Shaping a nanobody against a DUF3253 protein

The target is a DUF3253 domain-containing protein from Actinomycetes, and the sequence used here may be just one domain of it. The site lies on several helices and the loops next to them, mixing hydrophobic patches with acidic and basic side chains.

Target sequence: MSGASSPGRDGERSRLLAHVRREPHPGGVADVDEVLERTIGALLDQRRPDASICPSEAARAVDPEGWRELMPAARAAAGRLAAAGEAEVTQGGEVVDVATARGPVRVRRPR

Starting binder, a nanobody of 120 residues: EVQLVESGGGVVQPGRSLRLSCAASGFTISDYIMHWVRQAPGKGLEWIGNIYLVGVTNYNPSLKSLVTISRDDSTNTLYLQMNSLRAEDTAIYYCARVNSLLRDSSNDYWGKGTLVTVSS

Predicted complex (target, then binder):
């Protein structure tokens, strides 16, 4: 961490950062569920067709520092993709319902 | 030493296009959520859009047809393409790095901005 950049007065910089976080906008905090769905899709599309990901990969891609707090939302996003026929949620290679599954799950494109 | 340096601003005629750059140093740009924000003279801040780590982009609906955000990981640079510029697009444009959606972070940074003047 360097102090070489001149961040200006604390009030001005704080307002810009708060604006970025708090303003309702697509892809912000108020829309995180949709962002997680799109992120899962993008991750799967970047992989081999039969590959799977952990929901934590999507959570980390959306918020590298707060990803654990996003885990319930990331699992729910995987479930919504599965309900839409766009993904499958698995445990041990077997398709499961994310709403009733206990423990870690994986997400993949349907065959 | 995290730094964000915006460039590419200047005076342009209405109807033209302009691409702004945000050169990042001290971190890998694809590891973070990056934003573009602008502030017109005498106005509040206006969010333009962002790009997430995996390349997913989101835009202010009022600007969506006019702007495109992209990233070149090989040069560690964020871009804002603006088309069909209007006088109301006159503003200081800033890029910002945000580490967390859920909480403030000492690791959030923004640049000093680059001025775009659309002169009729």
């Amino acid at each position: 961490m360097s102090g070489a950049s001149s961040p200006g007065r604390d009030g001005e910089r704080s307002r810009l950062l708060a604006h970025v976080r708090r303003e309702p906008h697509p892809g912000g905090v108020a829309d995180v569920d949709e962002v997680l769905e799109r992120t899962i899709g993008a991750l799967l599309d970047q992989r081999r067709p039969d590959a799977s990901i952990c929901p934590s990969e999507a959570a980390r891609a959306v918020d590298p520092e707060g990803w654990r707090e996003l885990m319930p939302a990331a699992r729910a996003a995987a479930g919504r993709l599965a309900a839409a026929g766009e993904a499958e949620v698995t445990q041990g290679g077997e398709v499961v319902d994310v709403a009733t599954a206990r423990g870690p799950v994986r997400v993949r494109r349907p065959r | 030493e995290v730094q964000l340096v915006e460039s590419g601003g200047g005076v342009v005629q209405p109807g033209r296009s302009l691409r702004l750059s945000c050169a990042a140093s001290g971190f890998t740009i694809s590891d973070y959520i990056m934003h573009w924000v602008r502030q017109a003279p005498g106005k509040g801040l206006e969010w333009i859009g962002n790009i997430y780590l995996v390349g997913v982009t989101n835009y202010n609906p009022s600007l969506k047809s006019l702007v495109t955000i992209s990233r070149d990981d090989s040069t560690n640079t964020l871009y804002l393409q603006m088309n069909s510029l209007r006088a109301e697009d006159t503003a200081i444009y800033y890029c910002a790095r945000v580490n967390s959606l859920l909480r403030d972070s000492s690791n959030d940074y923004w640049g000093k901005g680059t001025l775009v003047t659309v002169s009729s």

All structures and outcomes here are computed predictions, and none has been confirmed by experiment. Numbering runs sequentially along each chain and follows no antibody scheme.

At the start, the binder's CDR3 loop meets target R21 and the acidic target residues D63, E65 and E69. Its CDR2 loop lies against target V35, R38 and A61, while its framework covers the helix around target L16. Every swap is in the binder, and each mutant is made from and compared with the current lead, the best design so far.

1. Q: Is predicted binding stronger or weaker with L102V? A: Neither; about equal. Binder L102, in CDR3, rests against target E69 and L70. The shorter valine keeps target E69, trades L70 for G66 and adds a backbone hydrogen bond to D63. These changes may cancel out, and the swap is not kept.

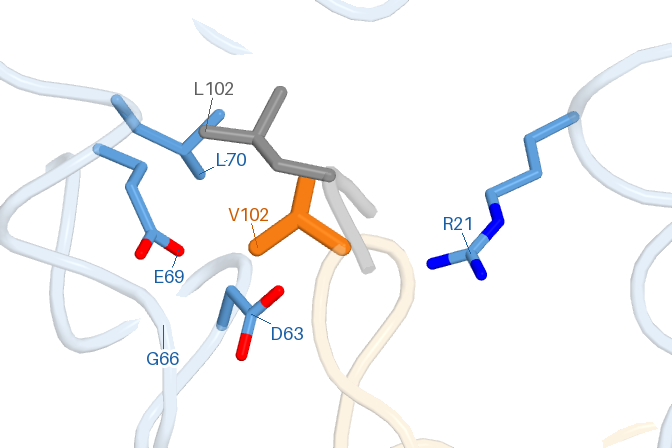
L102V beside target D63, G66, E69 and L70, with the old side chain gray, the new one orange and target residues blue. Only one of the repeated predictions is pictured each time, with dashes for its possible hydrogen bonds; some don't hold up in repeat predictions, and the text doesn't count them.

2. Q: Does binding get worse or better with L53N and D108G? A: Worse, the prediction says. Binder L53, in CDR2, covers target A61 and P64, while binder D108, in CDR3, touches target L17 and forms a salt bridge with target R21. The mutant cannot be placed reliably, so its contacts are unknown. Losing either the hydrophobic cover or the charge pair could be responsible.

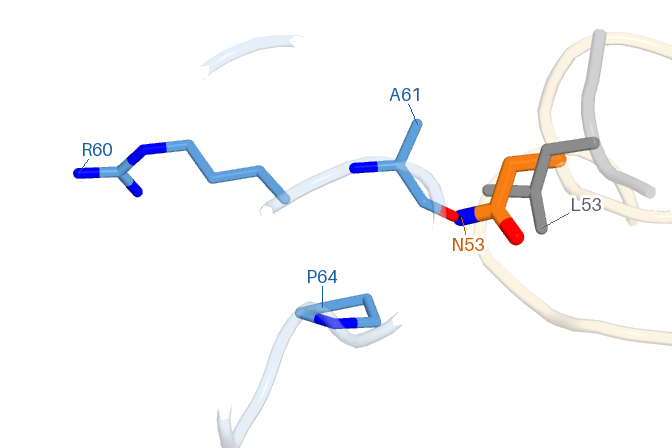
L53N near target R60, A61 and P64.

3. Q: Do S100K and D108S make the association less stable? A: Yes, it is predicted to be far less stable. Binder S100, in CDR3, hydrogen-bonds to target D63 and, through the backbone, to target R21. No dependable arrangement emerges for the mutant. Lysine may be too long here, but the binder also gives up the charge of D108, so the blame cannot be assigned.

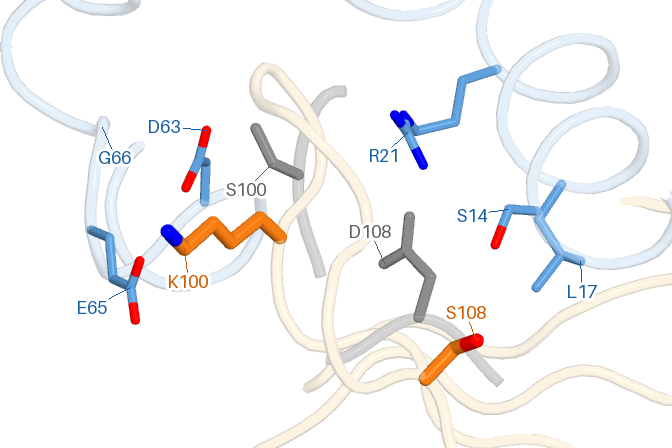
S100K and D108S with target L17, R21, D63 and E65.

4. Q: After D31N, L101W and N107D, does the nanobody bind more or less avidly? A: Less avidly, as modelled. Binder D31 in CDR1 and N107 in CDR3 only graze the target, and their replacements make no lasting contact. In CDR3, W101 keeps leucine's backbone bond to target D63, adds one to target R21 and leans on target V32. However, the binder shifts, and its framework L45 leaves target H19, perhaps to accommodate the large ring.

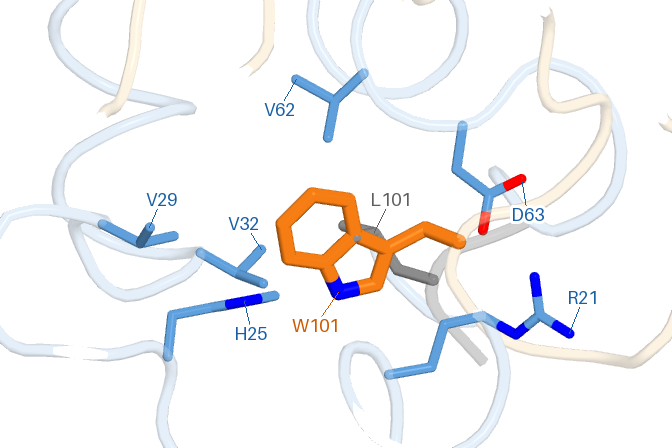
L101W among target R21, V29, V32 and D63.

5. Q: Is L101N with R103L a gain, a loss or neutral for binding? A: A large predicted loss. Binder L101 makes a backbone bond to target D63, and its CDR3 neighbour R103 makes one to target R21 while pairing with target E69. The mutant's placement is uncertain. Leucine cannot form that salt bridge, and asparagine makes position 101 polar; either could matter.

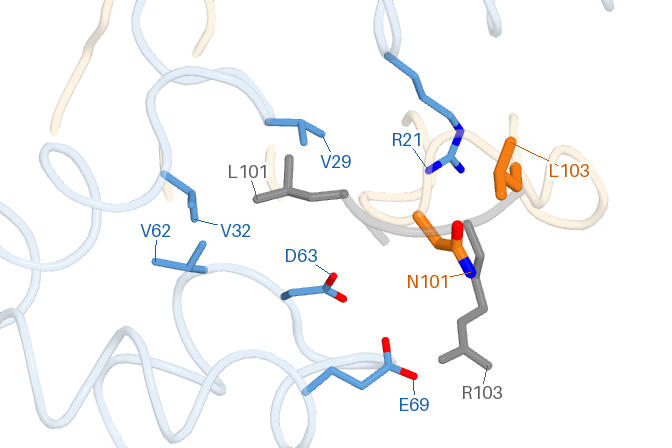
The L101N, R103L mutant laid onto the earlier design's pose, near target R21, V32, D63 and E69.

6. Q: Do N99T and D104Q favour binding or disfavour it? A: They favour it in the prediction. In CDR3, T99 still touches target E65 but lacks asparagine's hydrogen bond to it, and Q104 merely brushes target R21 where aspartate made a salt bridge. Meanwhile, binder S100 gains contact with target E65, and binder L101 with target G28 and V29. A better-seated loop may outweigh the lost polar bonds, though neither swap can be credited alone. Both pass into the current lead.

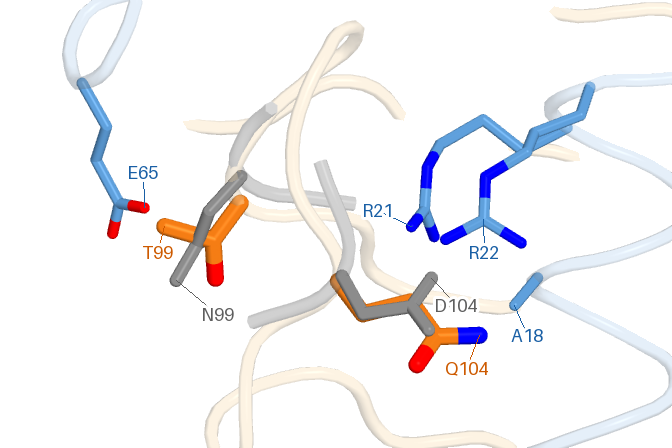
N99T and D104Q with target A18, R21, R22 and E65.

7. Q: Which word fits binding with S100H, stronger or weaker? A: Weaker, by a wide computed margin. Binder S100 bonds to target R21 and D63 and sits against target E65. With histidine, no trustworthy complex is found. Since this swap comes alone, it suggests that the position has little room for a ring.

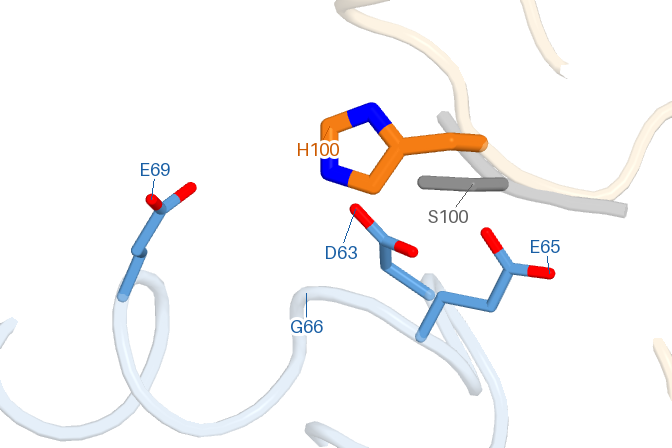
S100H beside target D63, E65, G66 and E69.

8. Q: Can you tell whether V98D makes binding worse or better? A: Worse is the expectation. Binder V98, in CDR3, hardly reaches target R21, whereas aspartate forms a salt bridge with it. The binder gains contacts with target E12, L16 and L17, but its W47 leaves target H25 and P26, and its N50 loses a hydrogen bond to target G27. The new charge pair may not repay those losses and the cost of stripping water from aspartate.

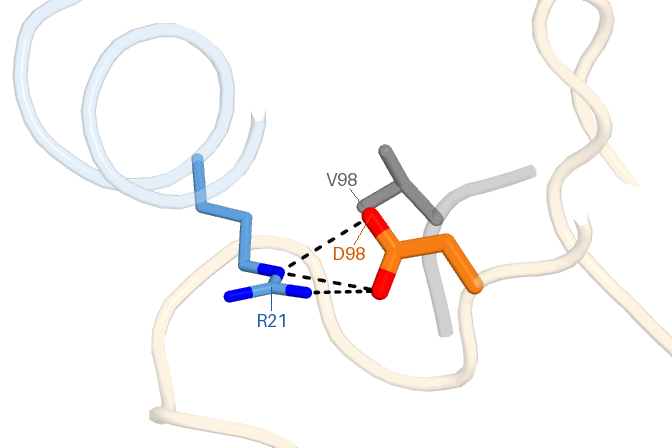
V98D next to target R21.

9. Q: Is the complex less stable with V54L and T57W? A: Yes, much less stable by prediction. In CDR2, V54 touches target T39 and L43 and makes a backbone bond to target Q46; leucine retains only the L43 contact. Binder W57 preserves threonine's backbone bond to target R38, but binder N50 and Y52 lose their bonds to target G27. Extra bulk at either position may unseat CDR2.

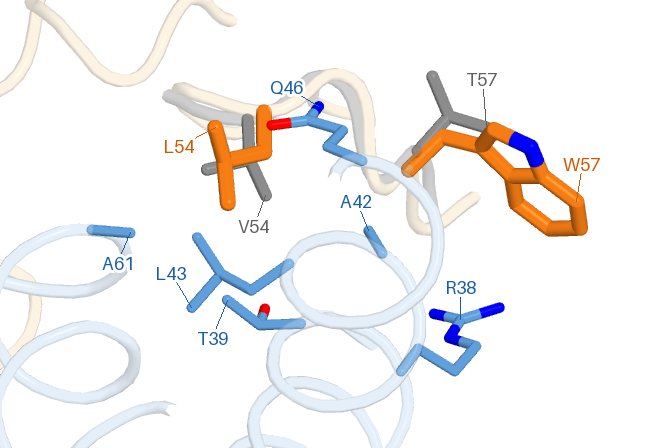
V54L and T57W with target R38, T39, L43 and Q46.

10. Q: With N58R, V98T and L101I, is the target held more or less avidly? A: More avidly, according to the calculation. In CDR2, R58 meets target V35 in place of asparagine's target partners P26, G27 and R38. Binder T98 now rests on target L17, and binder I101 keeps target V32 and D63 while leaving G28 and V29. The whole binder shifts, and its T99 gains two hydrogen bonds to target E65, one between backbones. This new seating may explain the gain, but no swap is isolated. All three join the current lead.

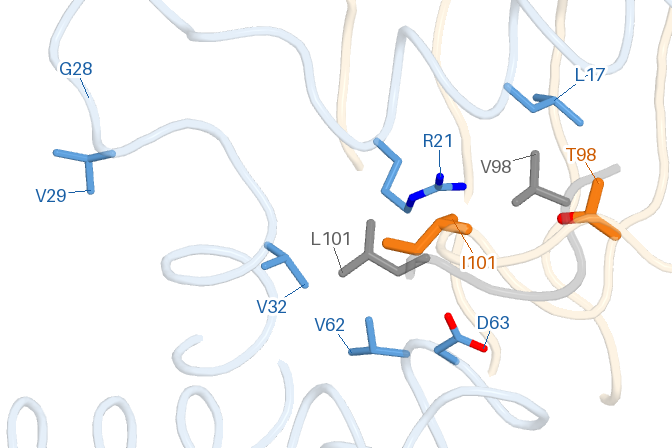
L101I and V98T among target L17, R21, V32 and D63.

11. Q: How would you label I101K for binding: gain, loss or neutral? A: A heavy computed loss. Binder I101 lies against target V32 and D63, with a backbone bond to the latter. Lysine abandons both for target E65, and binder T99 loses its two bonds to that glutamate. A charged tip seems poorly suited to the hydrophobic spot by target V32.

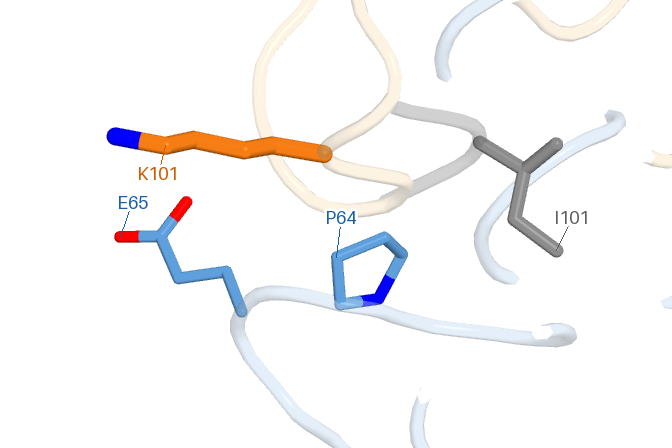
I101K near target P64 and E65, with the old binder laid onto the new pose.

12. Q: Is binding favoured or disfavoured by Y52R with R103T? A: Strongly disfavoured, as modelled. Binder Y52, in CDR2, lies across target V35 and V62, and binder R103 pairs with target E69. The mutant settles into no convincing position. Arginine is probably a poor match for two valines, and threonine cannot replace a positive charge, but the effects are not separable.

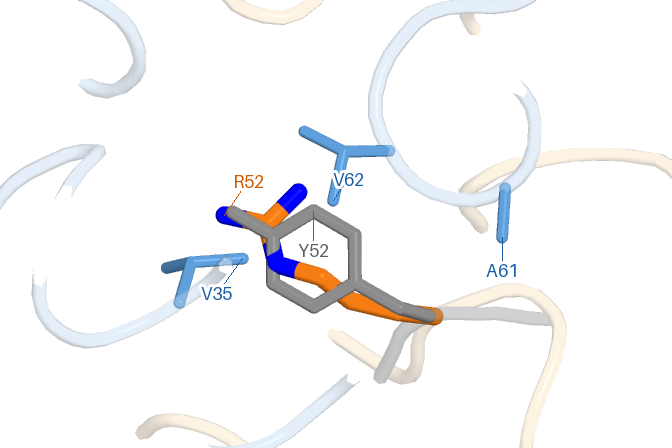
Y52R beside target V35, A61 and V62.

13. Q: Stronger or weaker: what do L53V and S100K do to binding? A: It is predicted to be far weaker. In the current lead, L53 covers target A61 and P64, and S100 engages target D63 and E65. The new contacts cannot be read with confidence. Valine has less reach than leucine, and lysine again puts a long side chain where crowding is plausible.

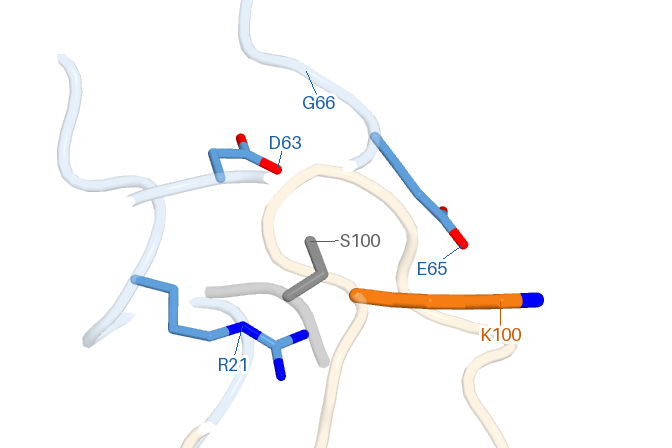
S100K with target R21, D63, E65 and G66.

14. Q: Does T98K leave binding worse or better? A: Worse, by the calculation. Binder T98 rests on target L17, which lysine only skims, and binder T99 loses its backbone bond to target E65. Both charges have now fared poorly at position 98, which suggests a preference for a small, neutral side chain.

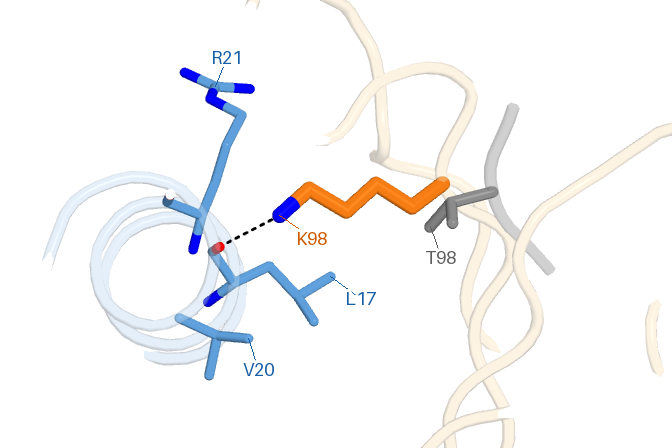
T98K near target L17, V20 and R21.

15. Q: Does S100T make the association less stable? A: No, it is predicted to become more stable. Threonine retains serine's hydrogen bond to target D63 and its contact with target E65. It also regains the backbone bond to target R21, while binder I33, in CDR1, meets target P64. The extra methyl group may steady the loop without sacrificing the hydroxyl. This swap enters the current lead.

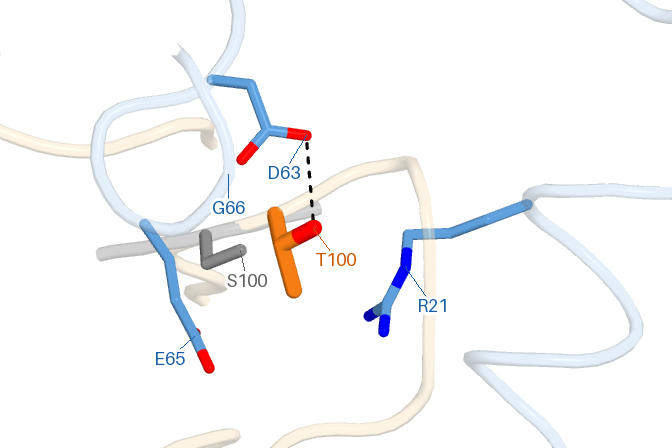
S100T among target R21, D63, E65 and G66.

16. Q: After Y52P, V56P and R103T, does the nanobody bind more or less avidly? A: Far less avidly, the prediction suggests. Binder Y52 covers target V35 and V62, binder V56 touches target R38, and binder R103 links target R21 and E69. No reliable complex results. Two prolines may distort CDR2, and the salt bridge from position 103 is again impossible.

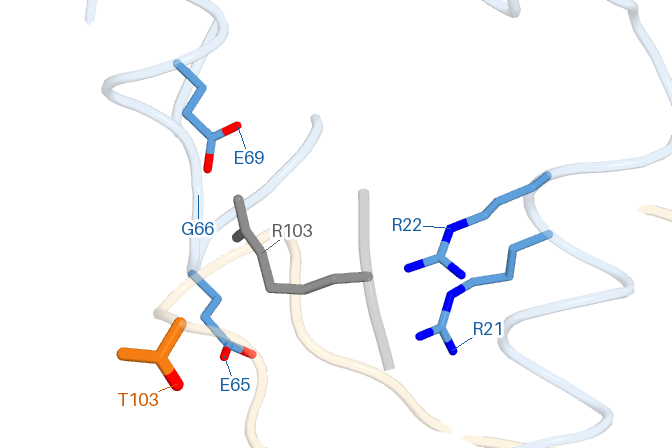
R103T near target R21, E65 and E69, with the mutant laid onto the earlier design's pose.

17. Q: Do T100L and L102K count as a gain, a loss or neutral for binding? A: A large loss, as computed. Binder L100 reaches target V32, V62 and L70 but lacks threonine's hydrogen bond to target D63. Binder K102 touches target R21, giving up leucine's hold on target D63, G66, E69 and L70. The binder shifts, and CDR2 loses a contact with target V62 and a backbone bond to target A61. Either swap could be displacing CDR3, and neither is kept.

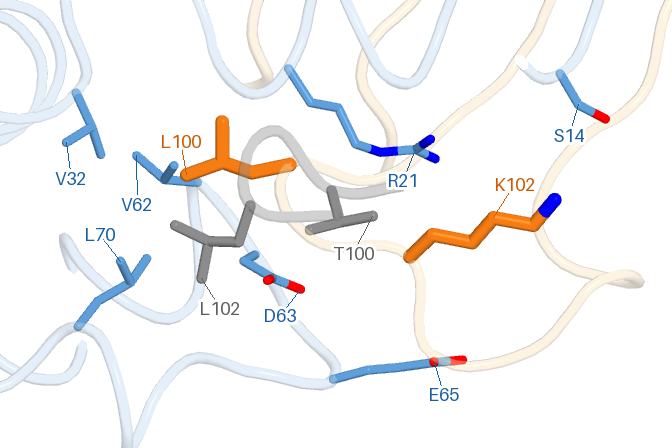
T100L and L102K with target R21, V32, V62, D63 and L70.

The best design overall is mutant 15, which carries N58R, V98T, N99T, S100T, L101I and D104Q. It is predicted to bind far better than the starting nanobody, and its interface is modelled with confidence.

Final sequence: EVQLVESGGGVVQPGRSLRLSCAASGFTISDYIMHWVRQAPGKGLEWIGNIYLVGVTRYNPSLKSLVTISRDDSTNTLYLQMNSLRAEDTAIYYCARTTTILRQSSNDYWGKGTLVTVSS

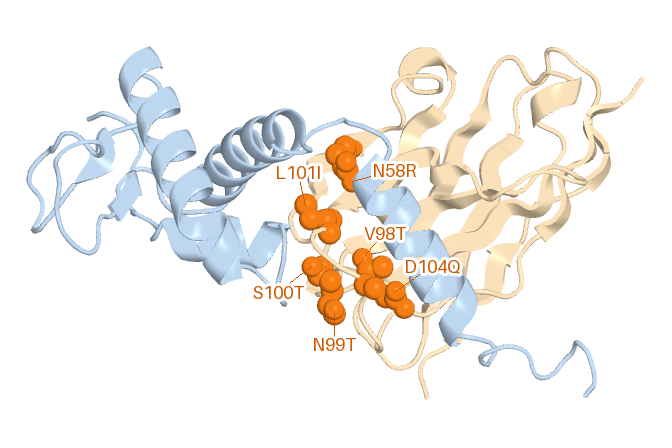
The whole final complex, with the target pale blue, the binder pale orange and the side chains that differ from the start as orange spheres.

So what does this target want from a binder? The predictions favour a CDR3 with compact, uncharged side chains at positions 98 to 100 and a run of backbone hydrogen bonds to target R21, D63 and E65. Binder position 100 gives the clearest lesson: threonine improves on serine, and both offer a hydroxyl to target D63. Binder position 98 suits a small neutral residue against target L17, and 101 an aliphatic one against target V32, while 102 accepts leucine or valine.

Around this centre, the favoured design keeps salt bridges from binder R103 to target E69 and from binder D108 to target R21, and adds one from binder R58 to target D31. Its CDR2 supplies hydrophobic cover, with Y52 on target V35 and V62, L53 on target A61 and P64, and V54 on target T39 and L43. These positions change only alongside others, so their individual worth is less certain. The unchanged framework residues L45, W47 and W110 cover target L16, V20 and L17, respectively.

The predictions argue against either charge at binder position 98, lysine at 101 and large side chains at 100, and more tentatively against added bulk or prolines in CDR2. They also caution against judging a swap by one attractive bond: here one mutant gains a salt bridge to target R21 and fares worse, while another loses one and fares better.